# Nanobody design against a Clostridium YozE SAM-like domain

The target was a YozE SAM-like domain-containing protein from Clostridium, possibly a single domain of it.

Target sequence: MNRIILVDEKTTFRQWIVKSYLDNNPRGDLARDVLKDVNFPNTHDYSEMVDYLRYKKACKEAMDVFRSSYRTFAKLKGLD

Starting nanobody (VHH): EVQLVESGGGLVQAGGSLRLSCVASGITIKNKLLAWYRQPPGNERDWVATIQNENTLYADSVKGRFTVSRDNAKNTLYLQMNSLEPEDTATYYCWDFNNDIWGQGTLVTVSS

In silico complex, binder last:
């Protein structure tokens, strides 16, 4: 079942991604990681989140999941 | 104005139980993604449990001992804590992910 989530313009990536916390897939893994890390940036700035993940030494797989998930998030907000 | 107020904390012996409450005002908690976190003395806040509707998820350290629930009519989130251990000592907070709002916290102290 596809779950379509309308994303309000003010919703940040952090607020959006944690809603996937039950998904049994890589996006769900990211959601659970973000839940556990209260310091994950609550920001609209993509670069700030990338910098944070590099600071935390996220592996290539985690970075790939973040970029893919962000692309989906941006589509749902009408961003490219 | 949105507020979250935690209560129910206190001193309890190891093996004991406590039930924490988080009363929300200014929002309706129905369908909201809500969570409990805790901050042990001198440490960072740790995630404890998350609930949205009937769906729950627990940190491994509390799984099987803690139960998160809510009462939509009372606009209240609960954390039932059983088989408490000294390592559970912390200030417990509820958090509303949609509004990025924390409560003031309620202190739980578990003595050995």

The target site comprised helix residues R14, Q15, V18, K19, R32, L35 and K36 and loop residues Y21, L22, V38 and N42. Numbering is sequential along each chain and follows no antibody scheme.

All structures and outcomes here were predicted by computation, and none was tested experimentally. Each round changed the best nanobody so far, called the reference.

## Round 1: L33→R/L57→I/N98→T

The L33→R/L57→I/N98→T variant was predicted to perform worse than the reference, here the starting design. Binder L33 had rested against target V18, K19 and Y21, and binder L57 against target Y21 and R32, while the binder's N98 backbone hydrogen-bonded to target Q15. The variant could not be placed reliably, and no single change could be blamed.

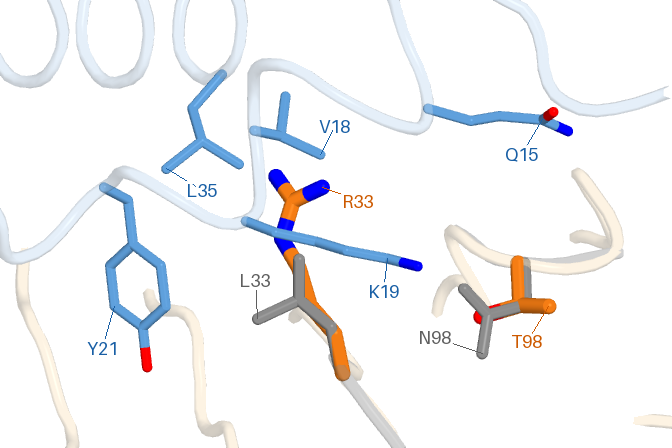
L33→R and N98→T are overlaid on the earlier pose, with old side chains gray, new ones orange and target Q15, V18, K19, Y21 and L35 blue. The close-ups each come from a single predicted structure, whose polar contacts are dashed; the text counts only contacts that most of the models share.

## Round 2: N53→D

For N53→D, the model expected binding to hold. Neither residue at this CDR2 position made steady contact with the target, which probably explains why the added charge mattered little. N53 was retained.

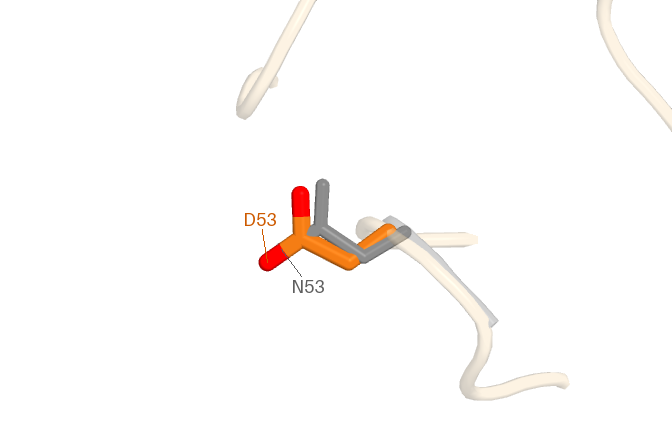
N53→D is shown with no target residue close enough to draw.

## Round 3: N55→R/F97→L/N98→E

In simulations, N55→R/F97→L/N98→E was predicted to bind more favorably and became the reference. In CDR2, R55 kept the backbone hydrogen bond to target Y21 and the contact with target L22. In CDR3, L97 still met target V18 but lost target L35, and E98 kept the backbone bond to target Q15. These contacts did not explain the gain.

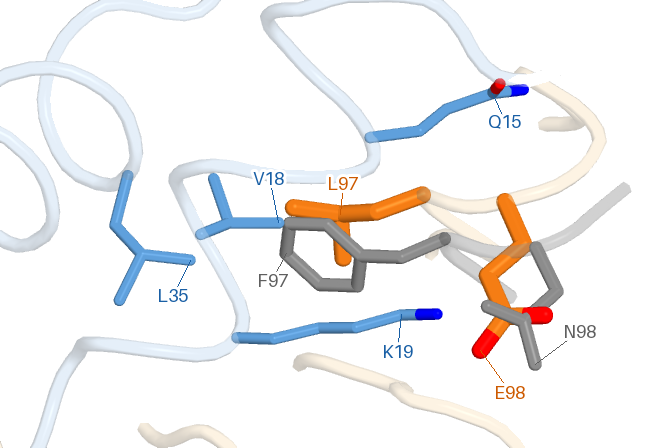
F97→L and N98→E appear beside target Q15, V18, K19 and L35.

## Round 4: T50→S/R55→K

Assessed computationally, T50→S/R55→K underperformed the reference. Serine, a methyl group smaller than threonine, still touched target Y21 from CDR2. Binder K55 stayed against target L22 but lost the backbone bond to target Y21, while binder L97 gained contact with target L35. Either the missing bond or the missing methyl could have contributed.

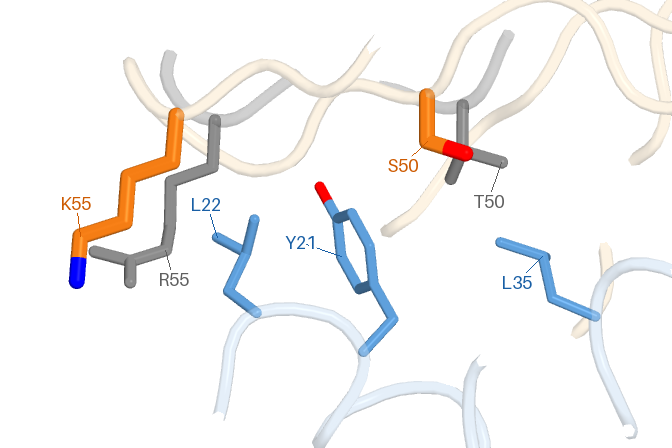
R55→K and T50→S appear with target Y21, L22 and L35.

## Round 5: L33→E/L57→N

The L33→E/L57→N variant was predicted to perform far worse than the reference. The two leucines had shared target Y21, with binder L33 also meeting target V18 and binder L57 meeting target L22 and R32. No dependable complex emerged, plausibly because polar groups are costly to bury against these largely nonpolar surfaces.

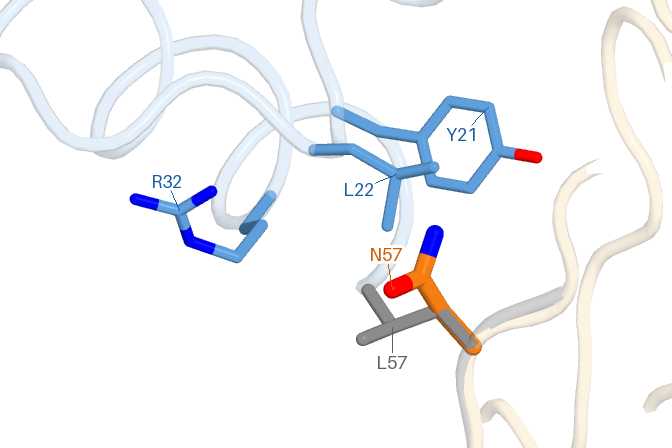
L57→N is overlaid on the earlier pose near target Y21, L22 and R32.

## Round 6: R55→S/W95→F/D100→T

For R55→S/W95→F/D100→T, binding was expected to fall. Binder S55 preserved the arginine's contacts. In CDR3, W95 had lain against target R14 and V38, whereas the smaller phenylalanine only grazed R14. D100→T traded a salt bridge with target R14 for hydrogen bonds to target Q15 and N42. A looser hold on R14 may have mattered, though no change was isolated.

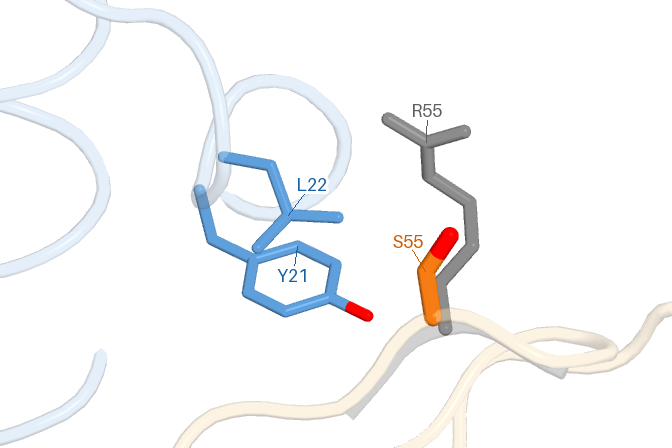
R55→S appears beside target Y21 and L22.

## Round 7: T56→V/L57→S/L97→A

In simulations, T56→V/L57→S/L97→A was predicted to bind less favorably than the reference. Binder T56 had only brushed target Y21 and L22, but binder L57 had leaned on both and on target R32, and binder L97 on target V18. The variant's placement was uncertain. Shortening both leucines may have removed useful nonpolar surface.

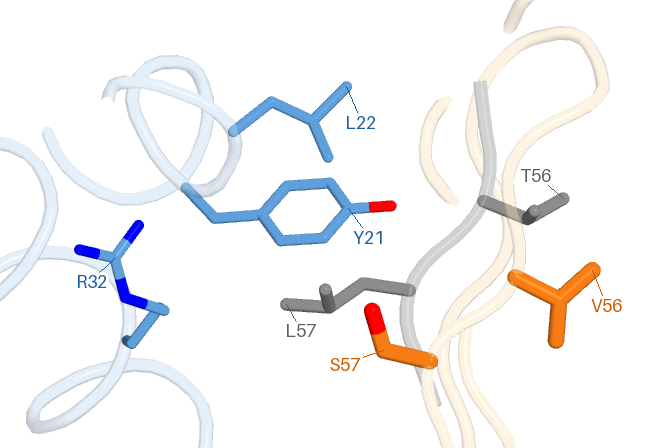
L57→S and T56→V appear with target Y21, L22 and R32.

## Round 8: N99→H

With N99→H, the modelled binder performed like the reference. Both side chains only skimmed target Q15, suggesting that this CDR3 position contributed little. The change was not carried forward.

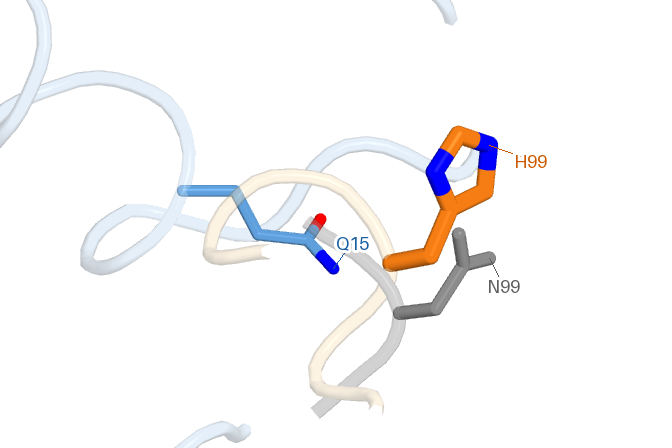
N99→H is shown near target Q15.

## Round 9: T50→I

Against the target, T50→I was predicted to perform worse than the reference. Threonine had sat against target Y21, and the variant had no reliable binding geometry. Isoleucine keeps threonine's branching but replaces its hydroxyl with an ethyl group, so extra bulk or lost polarity may have been responsible.

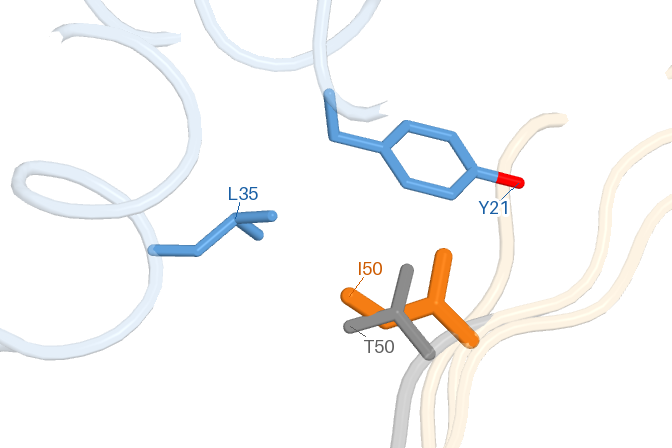
T50→I appears with target Y21 and L35.

## Round 10: T50→W/D100→T

For T50→W/D100→T, the model expected binding to fall sharply. The changes replaced the threonine next to target Y21 and the aspartate paired with target R14, and no trustworthy pose resulted. Crowding by the large indole ring was a plausible cause, but could not be separated from the loss of the charge.

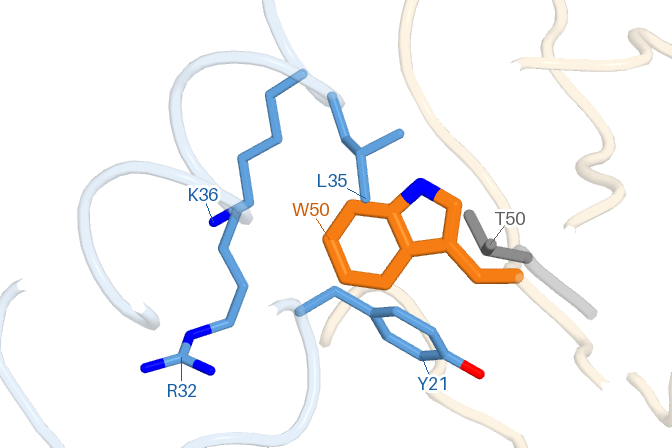
T50→W appears with target Y21, R32, L35 and K36.

## Round 11: L57→I

In simulations, L57→I was predicted to bind less favorably than the reference. This CDR2 leucine had fitted against target Y21, L22 and R32, whereas the variant could not be positioned with confidence. Isoleucine is equally large and similarly nonpolar but branches nearer the backbone, so shape seemed to matter here.

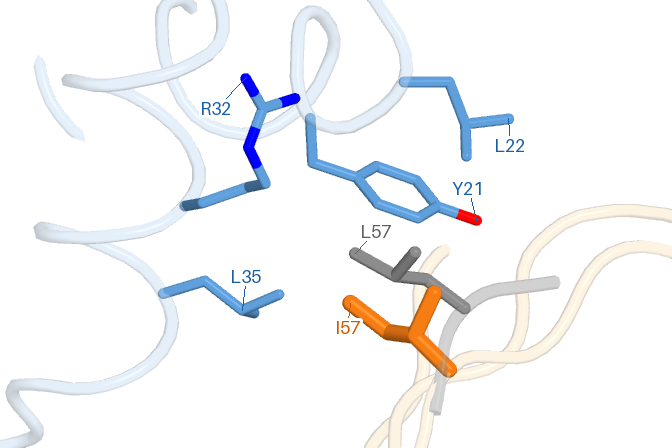
L57→I is shown among target Y21, L22, R32 and L35.

## Round 12: L33→Q

Assessed in the model, L33→Q underperformed the reference by a wide margin. The CDR1 leucine had covered target V18 and Y21, and the variant's contacts were unresolved. This single change suggested that the patch disfavors polar side chains, consistent with the earlier arginine and glutamate variants.

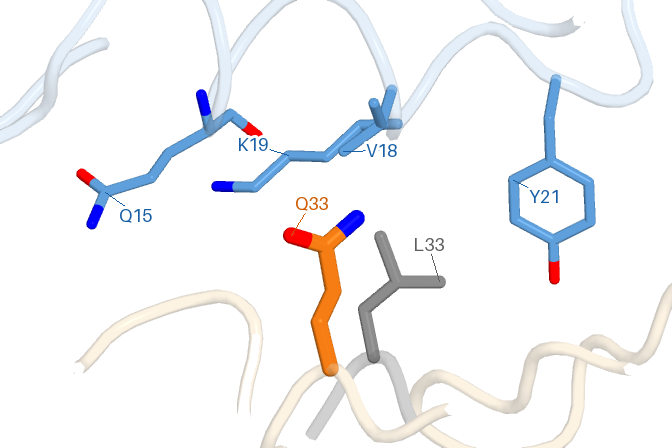
L33→Q appears with target Q15, V18, K19 and Y21.

## Round 13: I29→L/Q52→W

The I29→L/Q52→W variant was predicted to perform better and replaced the round 3 design as the reference. Position 29 in CDR1 had no steady target contact before or after. In CDR2, Q52 had only grazed target Y21, whereas W52 lay against target K19 and Y21 and made a backbone hydrogen bond to the latter. A broad indole can cover both a tyrosine ring and a lysine's carbon chain, making it the likelier contributor, although it was not tested alone.

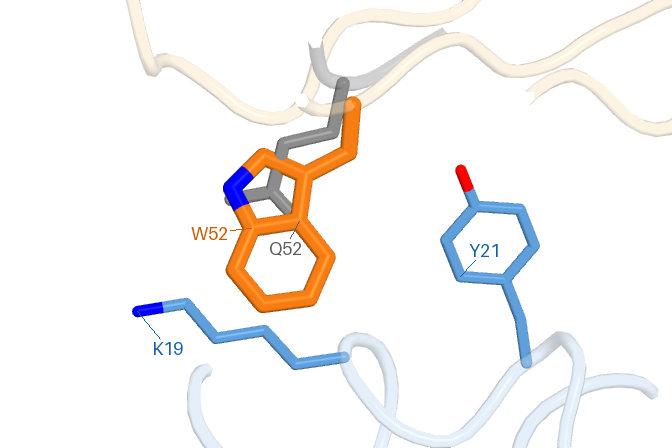
Q52→W appears beside target K19 and Y21.

## Round 14: L33→F/L97→Y

For L33→F/L97→Y, binding was expected to stay about level. Binder F33 kept target V18, K19 and Y21 and added L35. Binder Y97 kept target V18, also reached L35, and made a backbone hydrogen bond to target Q15. The rings seemed tolerated, but their extra contacts brought no clear benefit, and neither was kept.

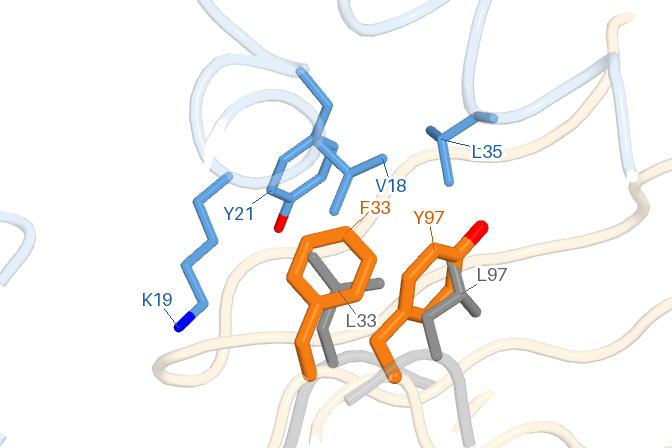
L33→F and L97→Y appear with target V18, K19, Y21 and L35.

## Round 15: L97→N

In simulations, L97→N was predicted to bind far more favorably and became the reference. Leucine had touched target V18. Asparagine instead settled against target Q15, hydrogen-bonding to it through its own backbone and to the Q15 backbone through its side chain. This polar pairing apparently outweighed both the lost V18 contact and the separation of binder W95 from target R14 and V38.

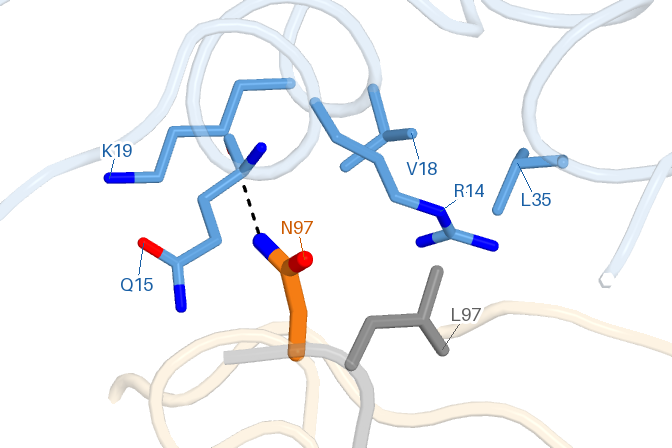
L97→N appears with target R14, Q15, V18, K19 and L35.

## Round 16: T50→N

With T50→N, the modelled binder underperformed the reference. Asparagine still met target Y21, as threonine had, but binder framework residue W102 lost contact with target V38. The differently shaped side chain may have shifted how the nanobody sat, and T50 was retained.

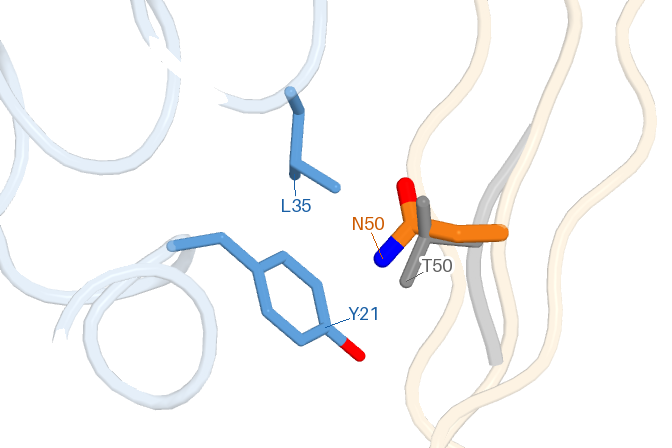
T50→N is shown near target Y21 and L35.

## The resulting design

The best design came from round 15 and carried I29→L/Q52→W/N55→R/F97→N/N98→E, with position 97 having passed through leucine. It was predicted to bind far better than the start.

Final sequence: EVQLVESGGGLVQAGGSLRLSCVASGITLKNKLLAWYRQPPGNERDWVATIWNERTLYADSVKGRFTVSRDNAKNTLYLQMNSLEPEDTATYYCWDNENDIWGQGTLVTVSS

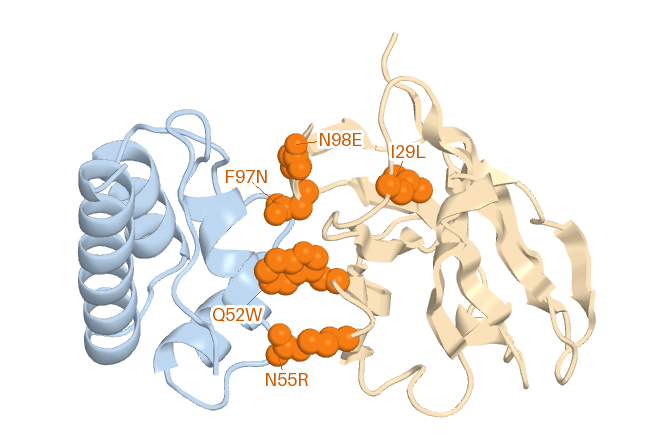
The whole final complex shows the target in pale blue and the binder in pale orange, with side chains that differ from the start as orange spheres.

## What this target wants from a binder

The predictions favored a closely fitted, mostly nonpolar surface around target Y21. On the binder, this meant leucine at 33 (phenylalanine was tolerated in a paired change), threonine at 50, leucine at 57 and probably tryptophan at 52. The backbones of binder W52 and R55 added hydrogen bonds to that tyrosine.

Near target Q15, the predictions favored hydrogen bonding. Asparagine at binder 97 gave the only large gain from a single change, alongside the binder's E98 backbone bond to Q15 and its D100 bond to target N42. Binder framework residues Y37, R45, W47 and W102 covered the target's L35, K36 and V38 patch but were never varied.

The predictions disfavored polar or charged residues at binder 33 and every variant that replaced binder T50 or L57, even with isoleucine. Both variants with D100→T also fared worse, though each carried other changes. The substitutions at peripheral binder positions 53 and 99 made little difference, and added contacts alone did not ensure better predicted binding.